The binder, an antibody Fv, covered a patch of a bacterial LysM domain-containing protein centred on a short helix and the loop after it, with a neighbouring strand to one side. Charged, polar and hydrophobic side chains lay close together there. All structures and binding effects below were computational predictions, not experimental measurements.

Target sequence: MTDNTQFGIYLNSQQGLVVRITSTYWIPESPEWIYVTAESNATLVEIRQIAKRNSLVDDPDAITWGRIPMKDEDKDT

Starting design: VH: QVQLQQSGAELVRPGTSVKVSCKASGYTFTNSRFEWIKQRPGQGLEWIGVIYPSSGETNYNEKFRVKATLTADKSSSTAYMQLSSLTSDDSAVYFCARGVNFYWGQGTLVTVSA VL: DIVMTQAAPSVPVTPGESVSISCRSSKSLSDNPNIQSLFWFLQRPGQSPQVLIYRASFRHSGVPDRFSGSGSGTAFTLRISRVEAEDVGVYYCMQAFDGTWTFGSGTRLEIK

A model of the two together, with the target as the first chain:
Amino acid sequence: MTDNTQFGIYLNSQQGLVVRITSTYWIPESPEWIYVTAESNATLVEIRQIAKRNSLVDDPDAITWGRIPMKDEDKDT
Amino acid sequence: QVQLQQSGAELVRPGTSVKVSCKASGYTFTNSRFEWIKQRPGQGLEWIGVIYPSSGETNYNEKFRVKATLTADKSSSTAYMQLSSLTSDDSAVYFCARGVNFYWGQGTLVTVSA
Amino acid sequence: DIVMTQAAPSVPVTPGESVSISCRSSKSLSDNPNIQSLFWFLQRPGQSPQVLIYRASFRHSGVPDRFSGSGSGTAFTLRISRVEAEDVGVYYCMQAFDGTWTFGSGTRLEIK
Repeated sequence: MTDNTQFGIYLNSQQGLVVRITSTYWIPESPEWIYVTAESNATLVEIRQIAKRNSLVDDPDAITWGRIPMKDEDKDT
Repeated sequence: QVQLQQSGAELVRPGTSVKVSCKASGYTFTNSRFEWIKQRPGQGLEWIGVIYPSSGETNYNEKFRVKATLTADKSSSTAYMQLSSLTSDDSAVYFCARGVNFYWGQGTLVTVSA
Repeated sequence: DIVMTQAAPSVPVTPGESVSISCRSSKSLSDNPNIQSLFWFLQRPGQSPQVLIYRASFRHSGVPDRFSGSGSGTAFTLRISRVEAEDVGVYYCMQAFDGTWTFGSGTRLEIK
């Protein structure tokens, strides 16, 4: 058993940015990264409501999509 | 380094109103939110409500929805709470707290005395 | 409305021993298994509350590792090992689920 990765939506509580994790290429680090939901197709409205309901960030309405680091091959697409 | 400085103690009569301020200083704030909490002497903590200064949006504990009015002034980085129609039950220390980092002000003592 | 219950109003402890403080909520504090909207605060005499644990189990920066939080759903525990004199005060749990904050009634830790 090499990895216990949870795919889905992660929120950076300090930056107010969310990312969708669908592979083991890059895994967000704790503690500022919060695993929000396994529903990879969650909308910003749904994510903002979860963050507001659970007090995950100071301004849930400012939450927006961030970017994960890209593989070199992906940068050319 | 973030500090919340609350206004000084208030001694007020029943039936009047009082306005408590909470000034934020240090690095921060377009994305702040401010909570208000009541603590009577020797008693526990009661949440009053929250304000988001960027939008002016508020959410109140229903117990306080008529008693308390929360406002904010972004230009002075100051949150306010007004308590109306004061009674002896309103005598307490009132705290402001900032954000999910839970920075707390020093508290403001309000004493309602006939 | 969510009710937060701390059944013990006080807990005496001998320095160096361990203690657990319990907190229960009237409904689950989670809309998914990864987020428990439960926080622990310490209020020392004459001071403002300070956060110890966020999201049930994560220590705030600078909090000694002898403080630990656990639990999920409706039942939560703060454990303090090797209690020191500086740990005296009132411990509050707080829920932040469902758009509101609700504090428990507090548990006073007393050194015997």

Residues were numbered sequentially along each chain, not by an antibody scheme. Binder residues are marked heavy or light.

## Round 1

Scored together, heavy V100L and light N34Y gave a predicted gain and became the working design. In CDR-H3, leucine kept valine's contacts with target Ser55 to Asp58. In CDR-L1, tyrosine still lay against target Tyr35 and also reached Gln6. The ring's broader surface may have helped, but neither mutation was tried alone.

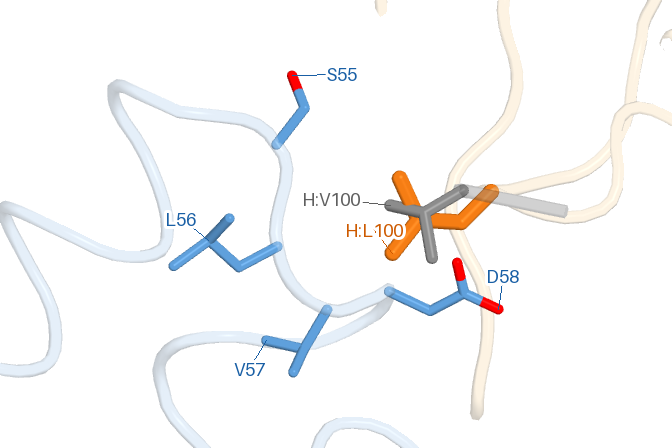
Heavy V100L beside target Ser55 to Asp58, with the old side chain gray, the new one orange and target residues blue. Throughout, dashed lines are the polar contacts of just the one model drawn; some don't hold up in repeat predictions, and the text doesn't count them.

## Round 2

The variant with heavy E57R, light D31L and light Y54R was expected to bind far less tightly than the working design. It had no reliable modelled pose. Heavy Glu57 and light Asp31 had formed salt bridges with target Lys52 and Arg53, and these mutations removed both acids while adding two positive charges, plausibly a poor match for that basic helix.

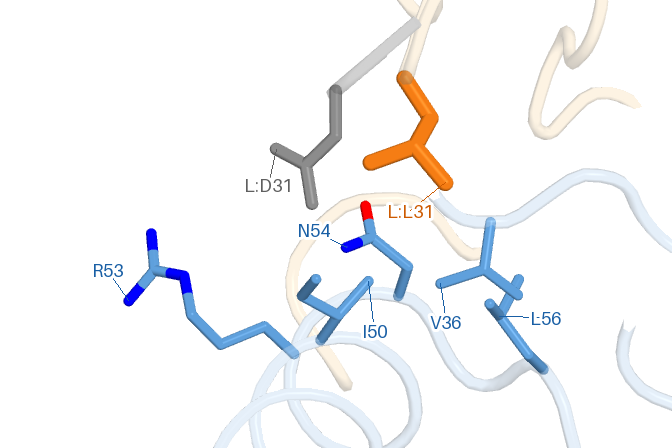
Light D31L with target Val36, Ile50, Arg53, Asn54 and Leu56.

## Round 3

Per the run, light D31Y alone sharply compromised predicted binding. The aspartate had paired with target Arg53, and with tyrosine no dependable pose emerged. Either the lost charge or the added bulk could have been responsible.

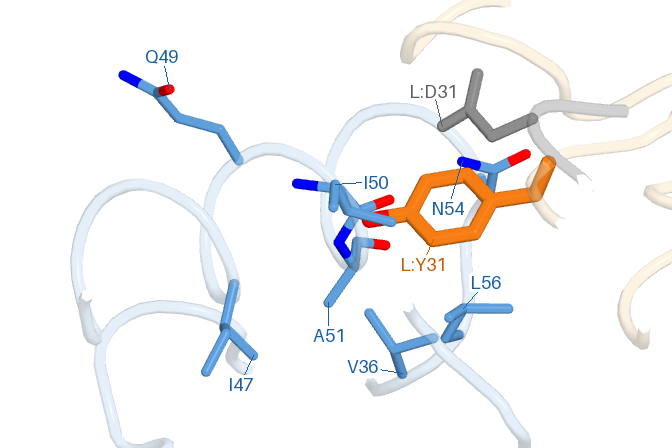
Light D31Y, laid onto the earlier pose, near target Val36, Ile50, Asn54 and Leu56.

## Round 4

Heavy S54R, heavy L100V and light F97A together earned a verdict of predicted gain and were carried forward. In CDR-H2, arginine turned a glancing contact with target Asp59 into a salt bridge. The restored heavy Val100 gave up target Leu56 but kept its backbone hydrogen bond to Asp58.

In CDR-L3, alanine shed most of phenylalanine's packing on target Arg53 and Asn54, and light Gly99 replaced light Asp98 as the backbone partner of Arg53. The new charge pair was a plausible, unisolated contributor.

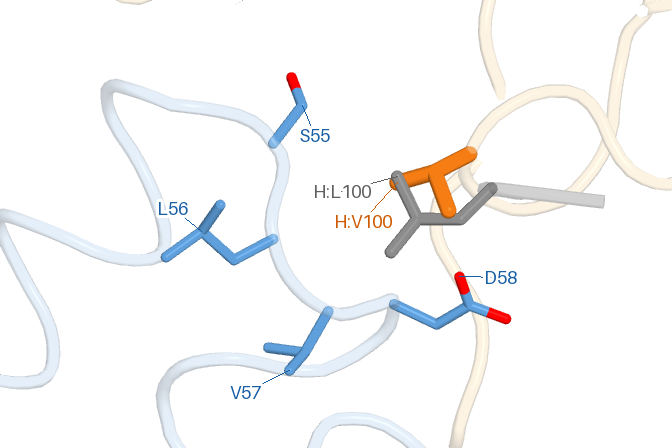
Heavy L100V beside target Ser55 to Asp58.

## Round 5

The light R55Y and W101S variant was predicted to bind much more weakly, and could not be placed with confidence. Light Arg55 had hydrogen-bonded to the backbone of target Pro31 and rested on Ile34, while light Trp101 had bonded to target Ser55. The replacements probably lacked the geometry or reach to do the same.

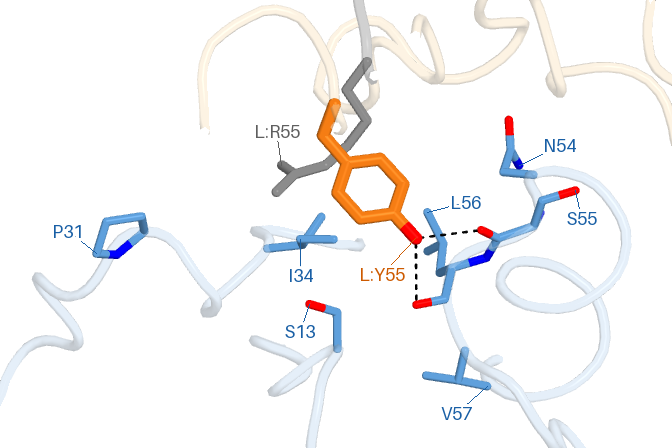
Light R55Y near target Pro31, Ile34 and Asn54 to Val57.

## Round 6

Light Y54T appeared neutral for predicted binding and was not kept. This framework tyrosine had only grazed target Pro31, and threonine made no lasting contact. Light Asp31 lost its salt bridge and light Phe58 its packing on target Pro31, at no evident net cost.

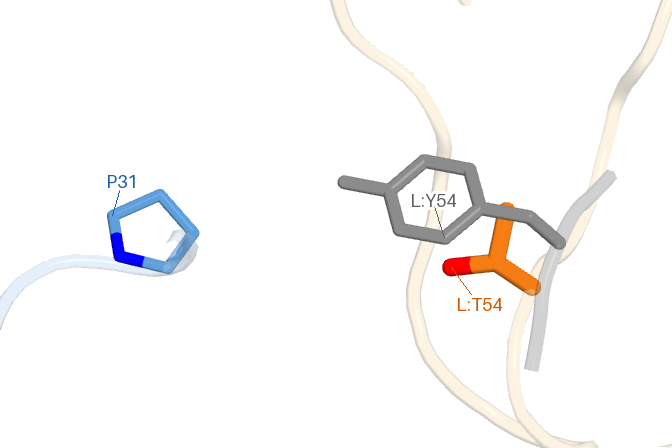
Light Y54T near target Pro31.

## Round 7

Heavy Y52K and light N32S were scored together, and the verdict was a large predicted loss. No trustworthy pose remained. Heavy Tyr52 had leaned on target Lys52 and Pro60, so lysine traded a flat packing surface for possible charge repulsion. The shorter serine may also have missed light Asn32's hydrogen bond to the backbone of target Val36.

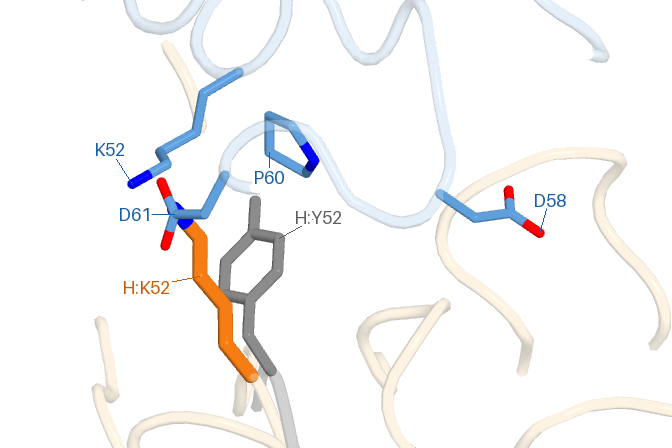
Heavy Y52K, laid onto the earlier pose, with target Lys52, Asp58, Pro60 and Asp61.

## Round 8

The variant with heavy T30Y, heavy N31R and light A96L was expected to bind far less tightly. All three original residues had only brushed the target. Tyrosine found no stable partner, while arginine packed on target Asp59 and leucine on target Asn54. However, heavy Arg33 lost a hydrogen bond to target Ser55, and heavy Tyr52 left Pro60. The added bulk may have disturbed established contacts.

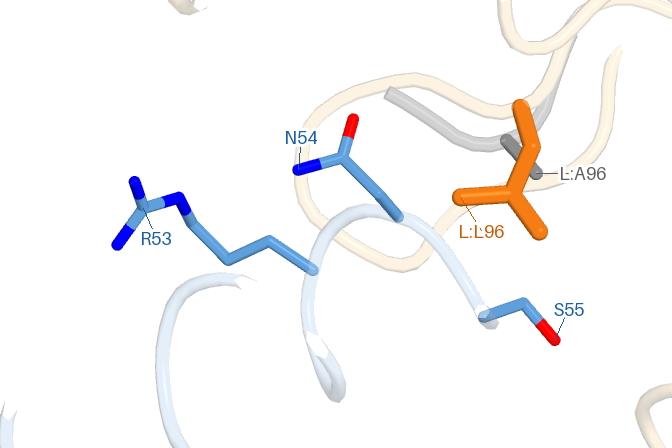
Light A96L beside target Arg53, Asn54 and Ser55.

## Round 9

Per the run, heavy R98Y boosted predicted binding, and it joined the working design. Arginine had formed a salt bridge with target Asp58, whereas tyrosine made no consistent target contact. Instead, heavy Ser32 gained a hydrogen bond to that aspartate, heavy Val100 packed against it, and heavy Arg54 packed on target Asp59. Removing the arginine may have let the acidic loop settle closer to these neighbours.

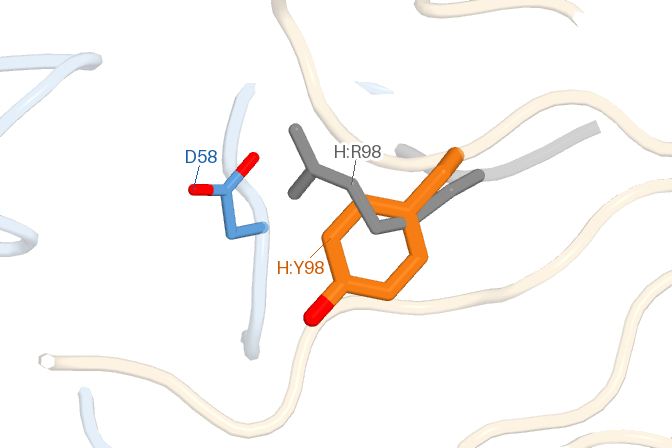
Heavy R98Y near target Asp58.

## Round 10

For light D31G with light Y34L, the verdict was a predicted loss. Glycine gave up the salt bridge to target Arg53, and leucine kept tyrosine's contact with target Tyr35 but not Thr37. Either loss, or a floppier CDR-L1 with glycine, could have contributed.

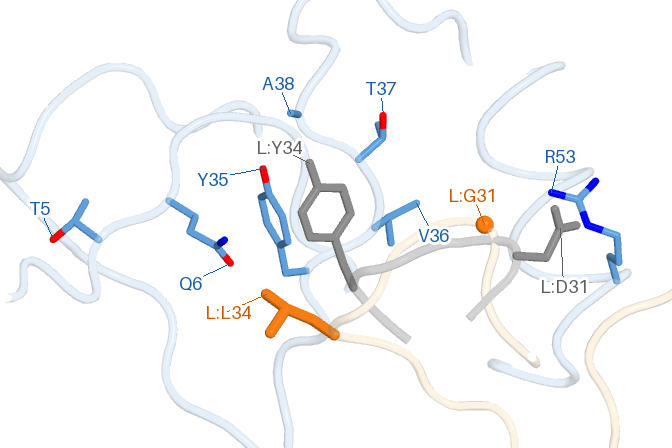
Light Y34L and D31G with target Tyr35, Val36, Thr37 and Arg53.

## Round 11

The heavy S32Y variant was expected to bind less tightly than the working design. Tyrosine still packed on target Asp58 but lost serine's hydrogen bond, and heavy Arg54 stopped packing on target Asp59. This CDR-H1 position seemed to need a hydroxyl held close to the backbone.

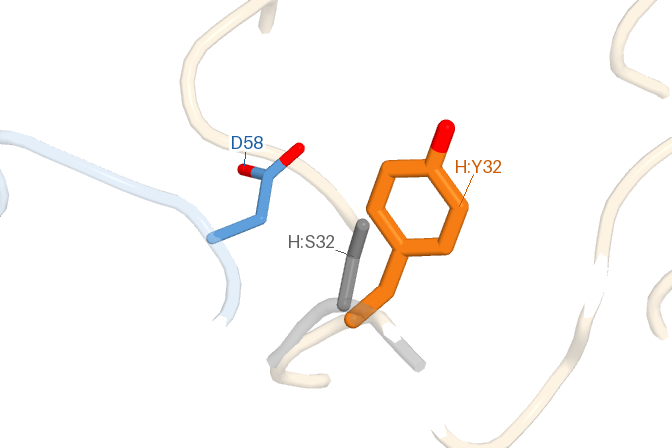
Heavy S32Y beside target Asp58.

## Round 12

Light Y54T with light S61Q appeared to boost predicted binding, and both were kept. Threonine again dropped the faint contact with target Pro31, and neither serine nor glutamine at light 61 touched the target steadily, so contacts did not explain the gain. Y54T alone had been neutral, but before heavy R98Y, so S61Q could not take sure credit.

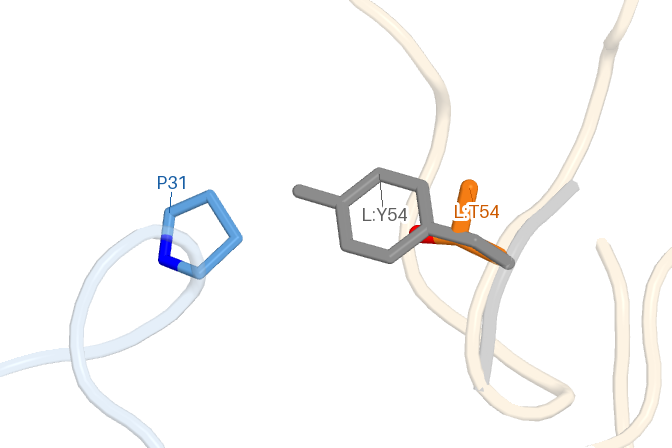
Light Y54T near target Pro31.

## Round 13

Scored as a set, heavy Y52E, heavy V100Y and light D98Y gave a large predicted loss. Glutamate abandoned the packing on target Lys52 and Pro60 and sat near the like-charged Asp61. Heavy Tyr100 added contacts with target Ser13 and Leu56, and light Tyr98 packed on target Arg53, but heavy Ser32 and Arg33 each lost a hydrogen bond. The extra aromatic contact apparently did not compensate.

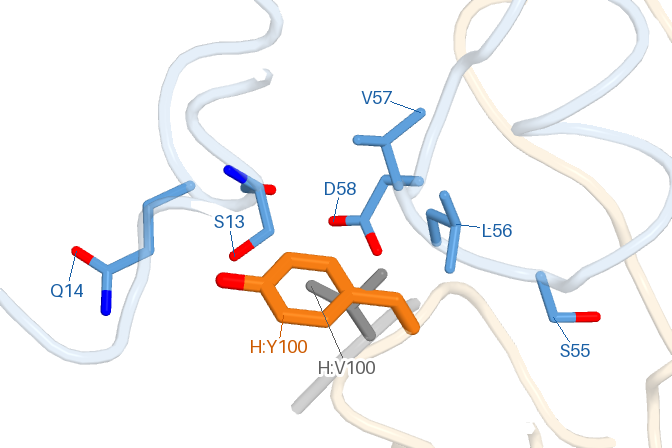
Heavy V100Y with target Ser13, Gln14 and Ser55 to Asp58.

## Round 14

The heavy N101F and light F58L variant was predicted to bind much less tightly. Phenylalanine could not replace asparagine's hydrogen bond to target Gln14. In CDR-L2, leucine only skimmed target Pro31, where the ring had covered both Ser30 and Pro31. Heavy Arg33 also lost its bonds to the backbone of target Ser55 and Val57, suggesting a wider shift.

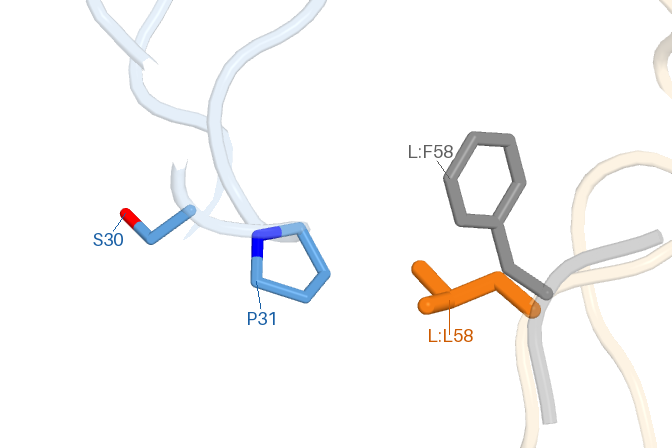
Light F58L beside target Ser30 and Pro31.

## Round 15

Per the run, light D31N left predicted binding about the same, and it was not adopted. The salt bridge to target Arg53 gave way to faint contacts with Arg53 and Asn54. Set against tyrosine, and less cleanly against leucine and glycine, this suggested that a compact polar side chain mattered more than its charge.

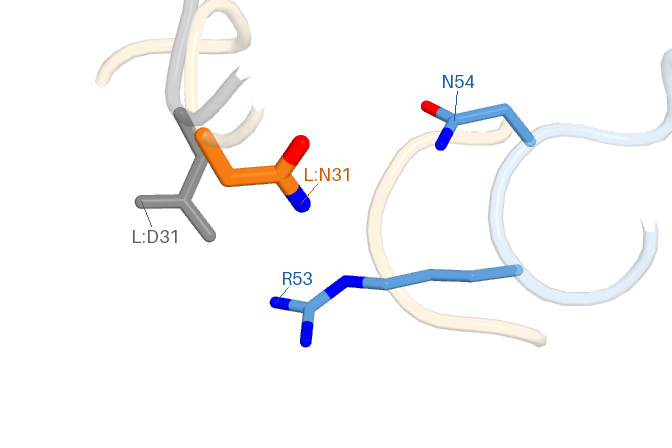
Light D31N beside target Arg53 and Asn54.

## Round 16

Heavy G99D with light Y34D drew a verdict of large predicted loss. The complex had no credible pose. Heavy Gly99 had sat at the edge of target Asp58, where another acid risked crowding and repulsion, and light Y34D removed the ring that lay on target Tyr35 and Thr37.

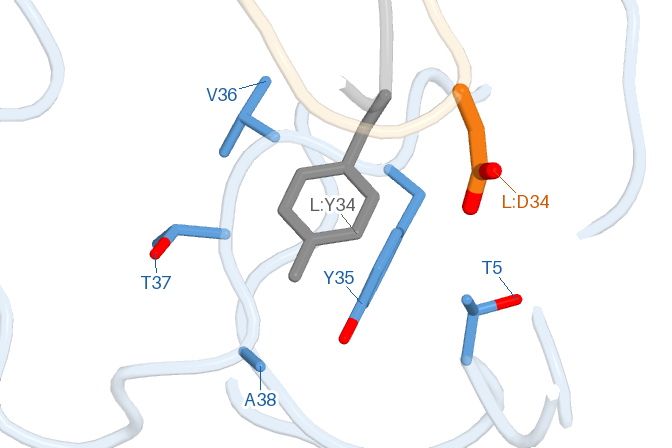
Light Y34D, laid onto the earlier pose, near target Tyr35, Val36 and Thr37.

## The final design and its target

The best design came from round 12 and carried heavy S54R and R98Y with light N34Y, Y54T, S61Q and F97A. It was predicted to bind far better than the start, with a confidently modelled interface.

Final design: VH: QVQLQQSGAELVRPGTSVKVSCKASGYTFTNSRFEWIKQRPGQGLEWIGVIYPRSGETNYNEKFRVKATLTADKSSSTAYMQLSSLTSDDSAVYFCAYGVNFYWGQGTLVTVSA VL: DIVMTQAAPSVPVTPGESVSISCRSSKSLSDNPYIQSLFWFLQRPGQSPQVLITRASFRHQGVPDRFSGSGSGTAFTLRISRVEAEDVGVYYCMQAADGTWTFGSGTRLEIK

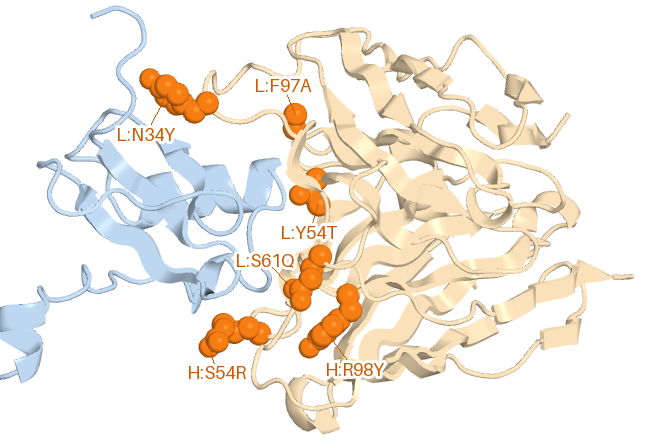
The whole final complex, with the target pale blue, the binder pale orange and side chains that differ from the start as orange spheres.

Along the target's Ser55 to Asp59 loop, the predictions favored close hydrogen bonding from heavy Ser32, heavy Arg33, light Trp101 and the heavy Val100 backbone. The best design met target Asp59 with heavy Arg54, but near Asp58 tyrosine was preferred to a salt-bridging arginine at heavy 98.

At the target's basic helix, they favored an aromatic ring at heavy 52 and an acid at heavy 57 facing Lys52, with aspartate or asparagine at light 31 facing Arg53. Around the rim, the favored design laid light Tyr34, Ile35 and Phe58 on the target's strand and Pro31, with hydrogen bonds from light Asn32, light Arg55 and heavy Asn101. Most of these preferences rested on grouped mutations or modelled contacts alone.

The clearest things to avoid were bulky rings at light 31 and heavy 32. Grouped mutations also argued against placing like charges near target Lys52, Asp58 or Asp61, and against adding bulk at the expense of existing hydrogen bonds.